# Minibinder designs against a bacterial radical SAM core domain-containing protein

Target sequence: MILLSDFYESVFGCKAYKIALDAGCTCPNRDGSKGTGGCIFCGGNGSGDFVPSRSLPVRAQVEEARTRISAKLCGRSGKRRGKLVAYFQNFSSTYGNPDALEEKFIEALGCDDVVGLAVATRPDCLGDDILSRLARMSEDTFVQIELGLQTSNERTGRLINRCYTDDDFSDAVLRIKRAAPKIHVVAHVIFGLPGEGEKDMMGTVDFVSGSGADGIKLTELYVIRGTGICAMYEGRKFEVLSKDEYFRLLSLALRRLPETMVVHRLTGDPPRKSLVAPLWASDKKRIMGESMAIAVKIMDETFKFP

Starting binder sequence: DDLDEYLERLARWIRYFAVRLEFAKRYGTPENVKRAYEKFNKILRKALKKTKDKDEIKLLKEGIKSLEEIYNE

Computed backbone of the complex, before any changes:
């Protein structure tokens, strides 16, 4: 496996940070096209605590996101030390009018210190038009597409209301690779989905590893107030993973990854105000540090600098 | 023995640099490729100067050659 920080250093020659932006999209399993209610785990604002308002122009969203991270980047001198990756993470960020979406992506790329584009979407939301536009952008800039998979288990996929199949995911990866071999493709995976055991989760890791995806994003299931998954949790229909169980599963997953697989995330980033469970996921600094220590230990077992 | 374990880790470590150099070629600029190559080549050459072990010397020389081949393609 390759850590994201090492990958971005190799690509950009410096530190780079994803900044979360909102393209104003929805999903086809929310608007009635393929279903309603969305994925049962989705809180409606994507992941994390800090996403700019979708009512703002993209340039204003970039400036707001830059302000929120500036203290982390600049230290006491106030000077920025890193570059930005414009990350459209909310809902299906390729689901909409292709002209309007491309205009937003170009606006983000035109902002100071933005060196790349990352777009989170569904496997069934990559029409030929928007994909060809992303392919053209990838000729001149770094482009990353993150595809929701969550699980390779079709029964679990139906349970979470994702409204697409493993074949849809595999088709999307192949279509991206054919259209633009320079696009970095990332699979999003959730551990601890209802009814899944270790064999299901490692099967998902193996499925991603054989899919042609370039990267993996690993998160624990977390329960957000007001979601369909929250109703199941409160109804005692399943249990969330303990911290020790998640870290054991994470260690198994990381040891299974190909040498070329880029690891984009090791743990979830739940919105603290609406987090119901697991409560250990709210201690983001500690969990991030502990998950990174696991990854470094595995790298030391497979890689050691003299 | 500890030497064999070290040599296996060194081979995997050289592989990690090769993968990162390929990423710079695929996604980065010519300037970033040069920077990555020079960084990894310097690290391997520094290790080569410090060792007297014949097997370590062989691995490091093969690694340096491999990075040079990747860089020049």

All structures and binding effects described here are computed predictions, and none has been measured.

## R12T

Arg12, in the binder's first helix, rests against target Thr302. Predicted affinity decreases with threonine in its place, so the starting design remains the running best. Thr12 touches the same residue, and the contacts do not explain the loss.

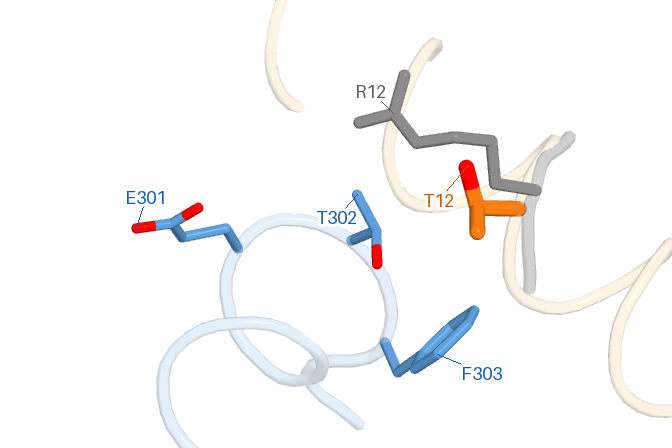
R12T near target Glu301, Thr302 and Phe303, with the old side chain in gray, the new one in orange and target residues in blue. Throughout, dashed lines are the polar contacts of just the one model drawn; only those that persist from model to model count as bonds in the text.

## A24D

Binder Ala24, also in helix 1, only grazes target Ser10. Aspartate here brings a large decrease in predicted affinity, and the binder has no reliable placement on the target. The spot may be too confined for a charged group that needs to stay hydrated.

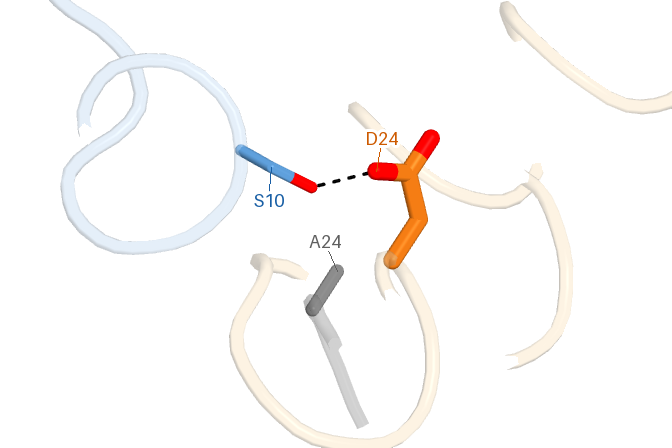
A24D beside target Ser10.

## R20E/F23V/Y27L

Binder Arg20 touches target Asp6, forms a salt bridge with Glu9 and hydrogen-bonds to Ser10. Binder Phe23 sits on target Ile2, Phe7 and Val262, while binder Tyr27 meets Phe7, Val11, Phe142, Lys182 and His184, hydrogen-bonding to the last.

Predicted affinity decreases sharply, with no dependable bound structure. Putting a negative charge beside two acidic residues and shrinking two aromatic side chains could each contribute.

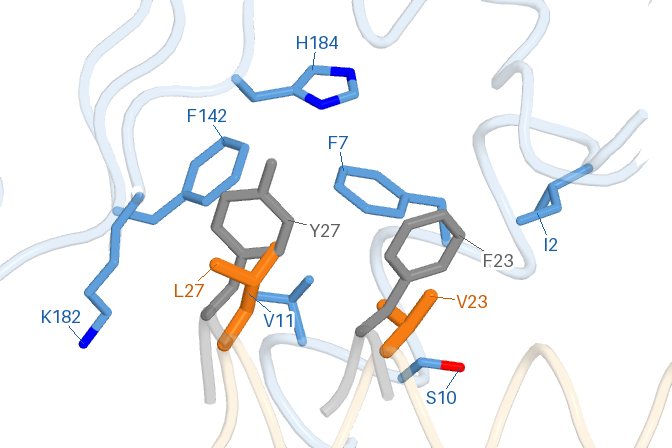
Y27L and F23V with target Ile2, Phe7, Val11, Phe142 and His184.

## A24P

This design puts proline at binder Ala24, which lies at the edge of target Ser10. Predicted affinity is essentially unchanged, and the substitution is not kept. Pro24 fits against Ser10, and binder Asn32 and Arg35 gain packing along target Val11 to Gly13. Proline's compact, uncharged ring may suit the space, although it usually strains a helix.

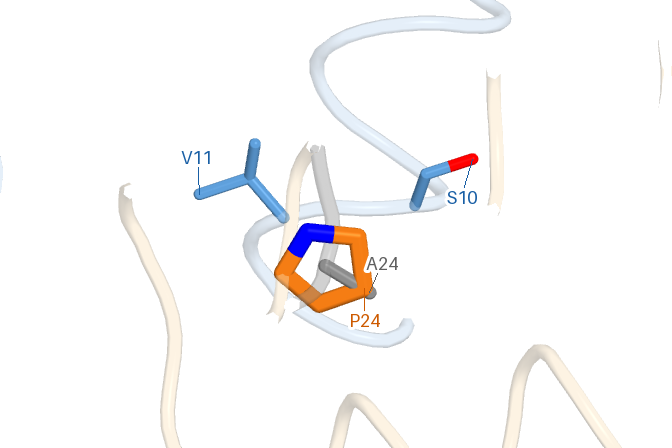
A24P beside target Ser10 and Val11.

## Y6W/R12D/A24Q

In the binder, Tyr6 brushes target Pro306, Arg12 lies on target Thr302 and Ala24 is just within reach of target Ser10. The combination causes a large decrease in predicted affinity and yields no trustworthy complex. Gln24 may be too long for its site, and Asp12 may be repelled by target Asp300 and Glu301.

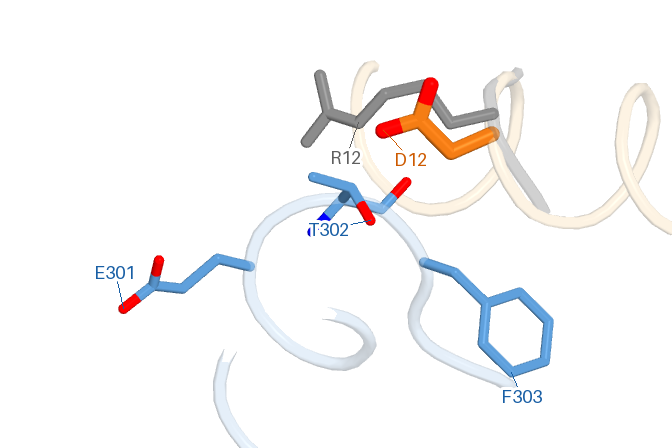
R12D overlaid on the earlier design's pose, with target Glu301, Thr302 and Phe303.

## L10H/V19P/Y27R

Binder Leu10 has no lasting target contact, Val19 touches target Ile2 and Thr260, and Tyr27 occupies the site around target Phe7, Phe142 and His184. Predicted affinity decreases steeply, and the binder's position becomes uncertain. Pro19 could distort the middle of the contact helix, while Arg27 brings positive charge to a largely nonpolar site beside target Lys182.

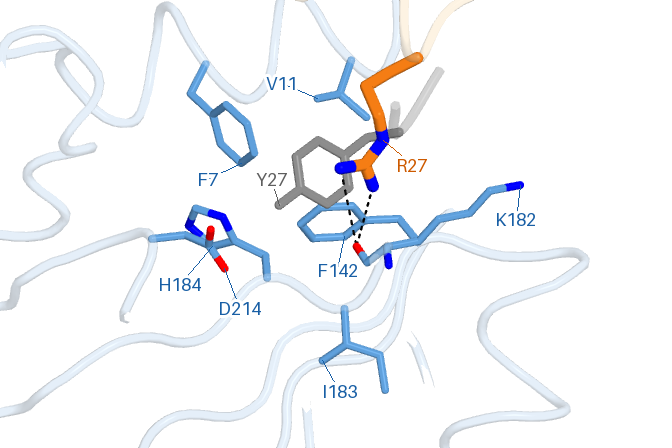
Y27R among target Phe7, Val11, Phe142, Lys182 and His184.

## R35M

Arg35, in the binder's second helix, makes only glancing contact with target Gly13. With methionine, predicted affinity increases, and this design becomes the running best.

Met35 itself holds no steady contact, but binder Tyr6, Arg9 and Leu10 now pack against target Phe303. The benefit may therefore be indirect, though the contacts do not show how it arises.

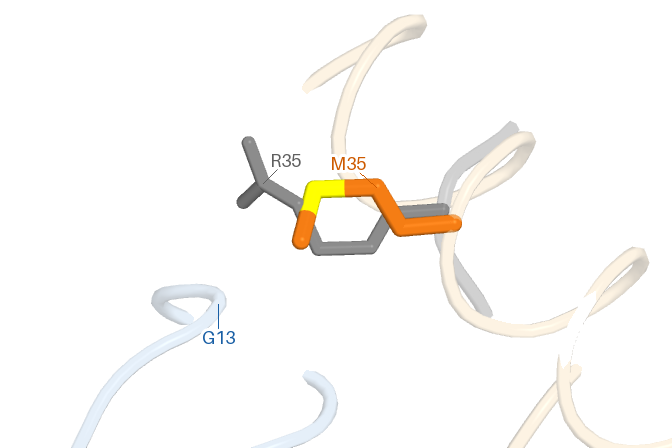
R35M near target Gly13.

## R9W/A24Y/Y27F

Binder Arg9 pairs with target Asp300 and leans on Phe303. Binder Ala24 skims target Ser10, and binder Tyr27 fills the site between target Phe7 and His184. A large decrease in predicted affinity follows, with no convincing binding arrangement. Trp9 cannot form the salt bridge, Tyr24 may crowd its site and Phe27 lacks a hydroxyl, but their effects cannot be separated.

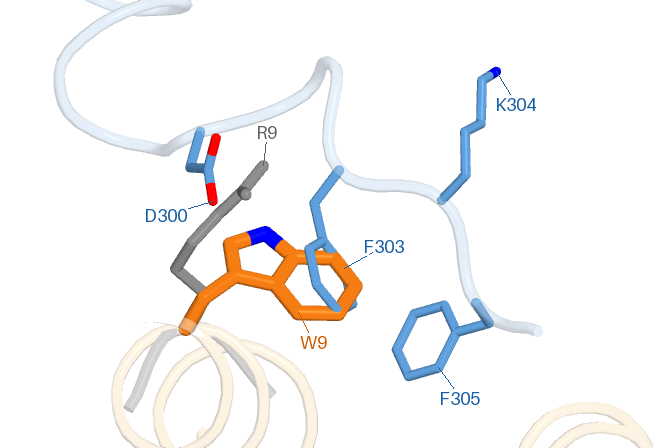
R9W superimposed on the earlier design's pose, with target Asp300, Phe303, Lys304 and Phe305.

## R9K/R12N/Y16R

Binder Arg9 contacts target Asp300 and Phe303, while binder Arg12 now only brushes Asp300. Binder Tyr16 lies against target Ile2, Asp6 and Met299 and hydrogen-bonds to Asp6. Predicted affinity increases, and all three substitutions join R35M in the running best.

Lys9 keeps the Asp300 salt bridge, and Asn12 has no regular partner. Arg16 gives up Asp6 but retains Ile2 and Met299, adding a hydrogen bond to the Met299 backbone and a salt bridge with target Glu301. These gains plausibly outweigh lost packing at binder Trp13, Phe17 and Ile43, though no single substitution can be credited.

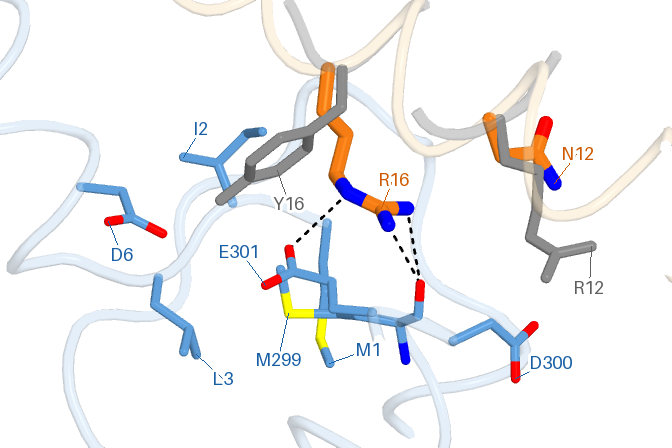
Y16R and R12N with target Ile2, Asp6, Met299, Asp300 and Glu301.

## K9V/R20H/F23Y

Binder Lys9 meets target Asp300 and Phe303. Binder Arg20 spans target Ile2, Asp6, Glu9 and Ser10, and binder Phe23 covers Ile2, Phe7, Thr260 and Val262. Here predicted affinity decreases greatly.

Val9 loses its contacts, and His20 keeps the Ser10 hydrogen bond but not the Glu9 salt bridge. Tyr23 adds a hydrogen bond to the Thr260 backbone, while binder Leu10 and Trp13 leave target Phe305. Losing two salt bridges along with this packing is a likely cause.

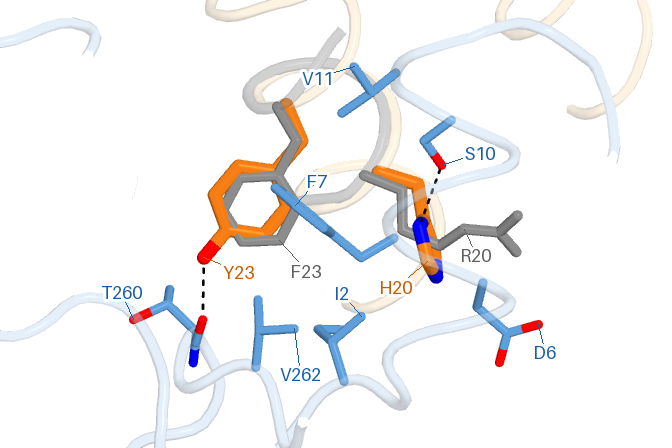
F23Y and R20H with target Ile2, Asp6, Phe7, Ser10, Thr260 and Val262.

## Y6W/R16K/R26K

Binder Tyr6 rests on target Phe303, and binder Arg16 links target Ile2, Met299 and Glu301. Binder Arg26 hydrogen-bonds to the backbone of target Pro181 and pairs with Asp214, close to the like charge of Lys177. Predicted affinity decreases for this design.

Trp6 adds contact with target Pro306. Both lysines preserve the backbone hydrogen bonds but lose the salt bridges, perhaps because lysine has a shorter reach than arginine. Their individual costs are unresolved.

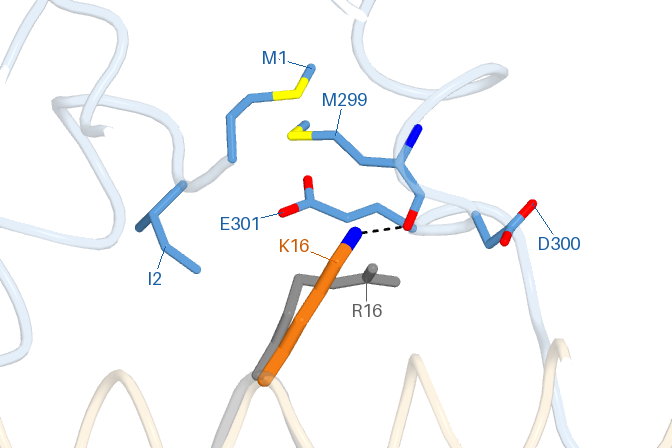
R16K with target Ile2, Met299, Asp300 and Glu301.

## V19D

Binder Val19 nestles against target Ile2 and Thr260. Aspartate produces a large decrease in predicted affinity and leaves no reliable model of the complex. It probably fits poorly because it places a charge against nonpolar Ile2 and near acidic target Glu259.

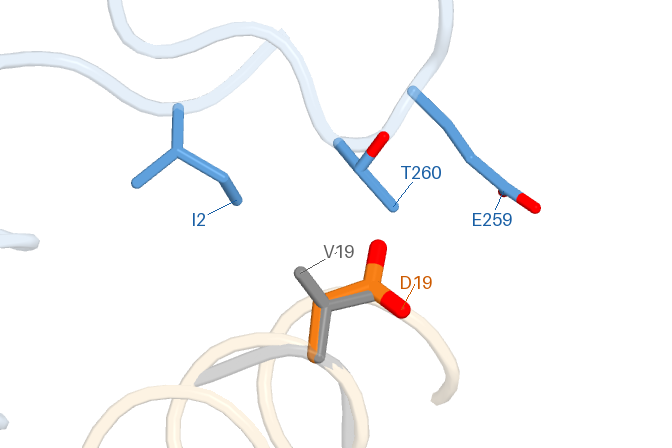
V19D laid onto the earlier design's pose, with target Ile2, Glu259 and Thr260.

## Y6T/R16Y/A47V

Binder Tyr6 touches target Phe303, Arg16 engages target Ile2, Met299 and Glu301, and Ala47 in helix 2 meets target Phe305. Together the substitutions decrease predicted affinity.

Tyr16 hydrogen-bonds to target Asp6 and the Leu3 backbone but cannot replace the Glu301 salt bridge. Thr6 and Val47 lose their contacts, and binder Leu10 leaves both phenylalanines. Although binder Asn12 picks up Phe303, a looser hold on the target's C-terminal tail may explain the result.

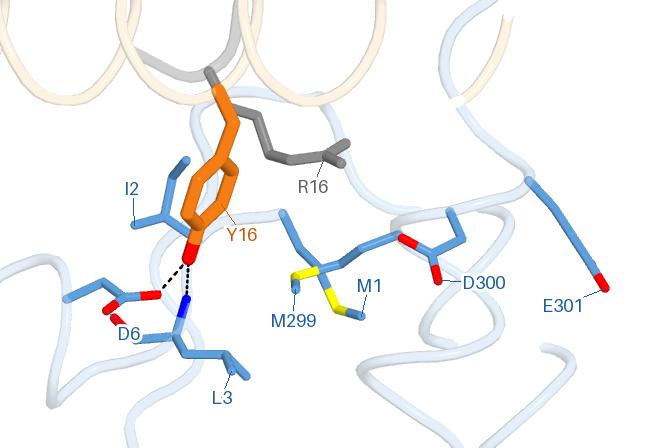
R16Y with target Ile2, Leu3, Asp6, Met299 and Glu301.

## V19I/R26K/L59I

Binder Val19 contacts target Ile2 and Thr260, and binder Arg26 reaches target Pro181 and Asp214. Leu59, in the binder's third helix, has no persistent target contact. This time predicted affinity increases, and the design becomes the running best.

Ile19 extends its packing to target Glu259. Lys26 keeps the Pro181 hydrogen bond without the Asp214 salt bridge, and Ile59 still has no partner. Binder Arg16 and Lys50 gain packing against target Glu301 and Phe305, respectively. The extra carbon at position 19 may help, but this design does not isolate it.

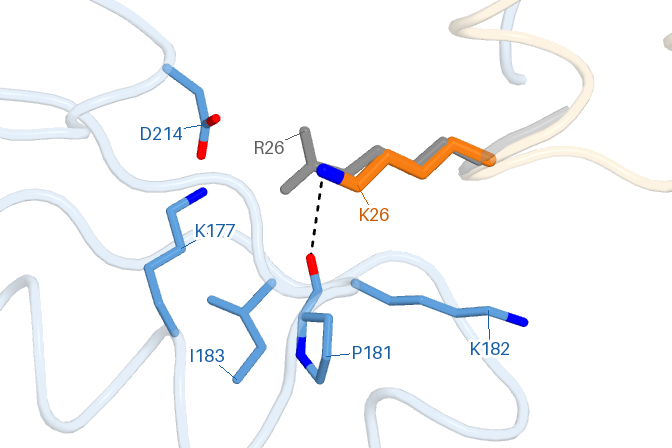
R26K with target Lys177, Pro181, Lys182 and Asp214.

## I19V

Binder Ile19, which touches target Ile2, Glu259 and Thr260, returns to valine. Predicted affinity decreases, so isoleucine stays. Val19 loses Glu259, binder Trp13 and Arg16 lose packing on target Glu301, and binder Asn32 loses a hydrogen bond to the backbone of target Phe12. This lone reversal supports a contribution from Ile19, probably through filling the site more fully.

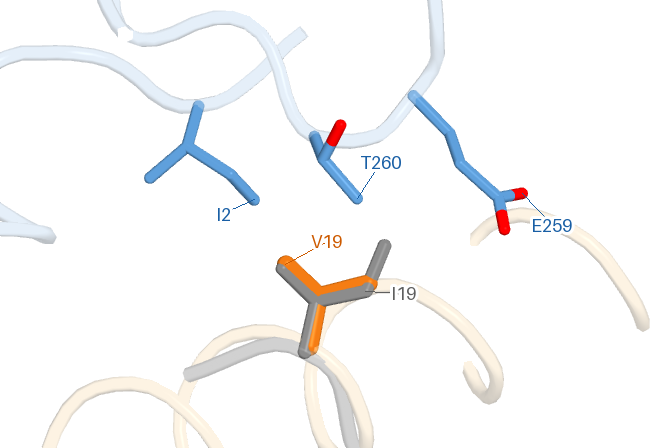
I19V with target Ile2, Glu259 and Thr260.

## R15K/Y27F/A47W

Binder Arg15 forms a salt bridge with target Glu259, Tyr27 hydrogen-bonds to target His184 from its largely nonpolar site, and Ala47 touches target Phe305. The design shows a large decrease in predicted affinity.

Lys15 keeps the salt bridge, whereas Phe27 loses His184 altogether. Trp47 spreads over target Phe303, Phe305 and Pro306, yet binder Lys9 loses its salt bridge with target Asp300. The missing hydroxyl, a tail displaced by tryptophan, or both may be responsible.

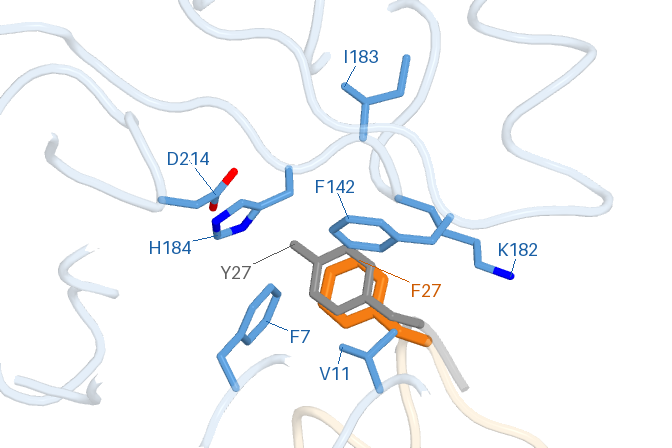
Y27F among target Phe7, Val11, Phe142, Lys182 and His184.

## R16E/A47I/K50G

Binder Arg16 contacts target Ile2, Met299 and Glu301, while binder Ala47 and Lys50 both lie against target Phe305. Predicted affinity decreases by a wide margin.

Glu16 loses arginine's contacts and sits near the like charge of target Asp6. Neither Ile47 nor Gly50 holds Phe305, and binder Lys9 and Leu10 lose Asp300 and Phe305, respectively. Charge repulsion and release of the tail are both plausible causes.

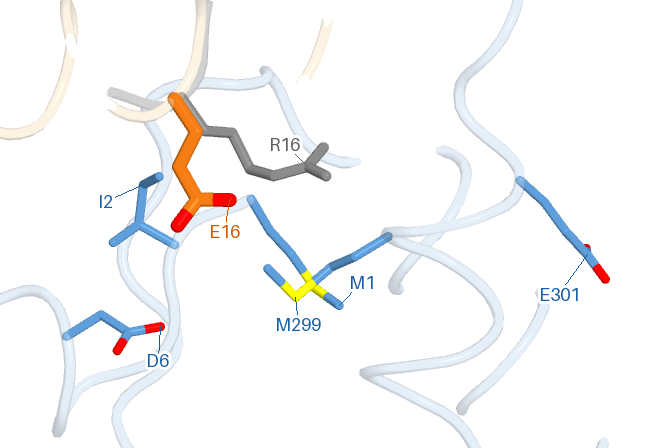
R16E with target Ile2, Asp6, Met299 and Glu301.

## Overall best design

The best design carries R9K/R12N/Y16R/V19I/R26K/R35M/L59I. Its predicted affinity is far higher than the starting design's, and its interface is modelled with confidence.

Final binder sequence: DDLDEYLEKLANWIRRFAIRLEFAKKYGTPENVKMAYEKFNKILRKALKKTKDKDEIKILKEGIKSLEEIYNE

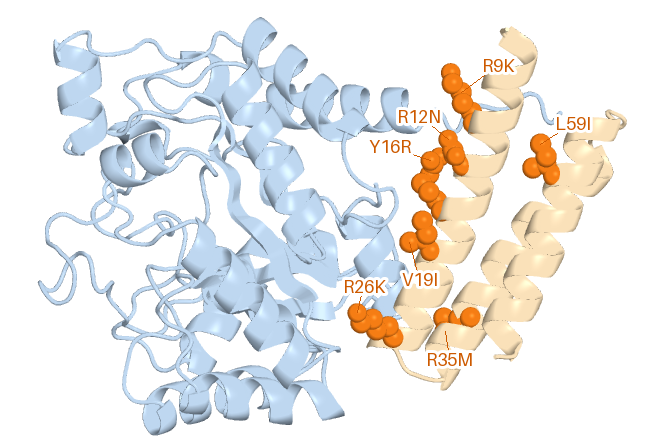
The final complex, with the target in pale blue, the binder in pale orange and side chains that differ from the start as orange spheres.

## What the predictions favor

Binder helix 1 carries most of the interface. The predictions favor nonpolar packing at its center, with Ile19 against target Ile2, Glu259 and Thr260, and Phe23 against Ile2, Phe7 and Val262. Binder Tyr27 supplies both a ring and a hydrogen bond to target His184. Every design replacing it fares much worse, though always with other substitutions present.

Long, positive side chains suit the target's acidic residues: binder Lys9 pairs with Asp300, Arg15 with Glu259, Arg16 with Glu301, and Arg20 and Lys39 with Glu9. Binder Tyr6, Leu10 and Trp13 provide nonpolar cover for target Phe303 and Phe305, with small Ala47 and the long chain of Lys50 also meeting Phe305. Near target Val11 to Gly13, binder Asn32 offers backbone hydrogen bonds, and methionine is preferred to arginine at binder position 35.

The clearest substitution to avoid is aspartate at binder position 19 or 24. Combined substitutions also suggest avoiding negative charge at positions 16 and 20 and bulkier side chains at 24 and 47.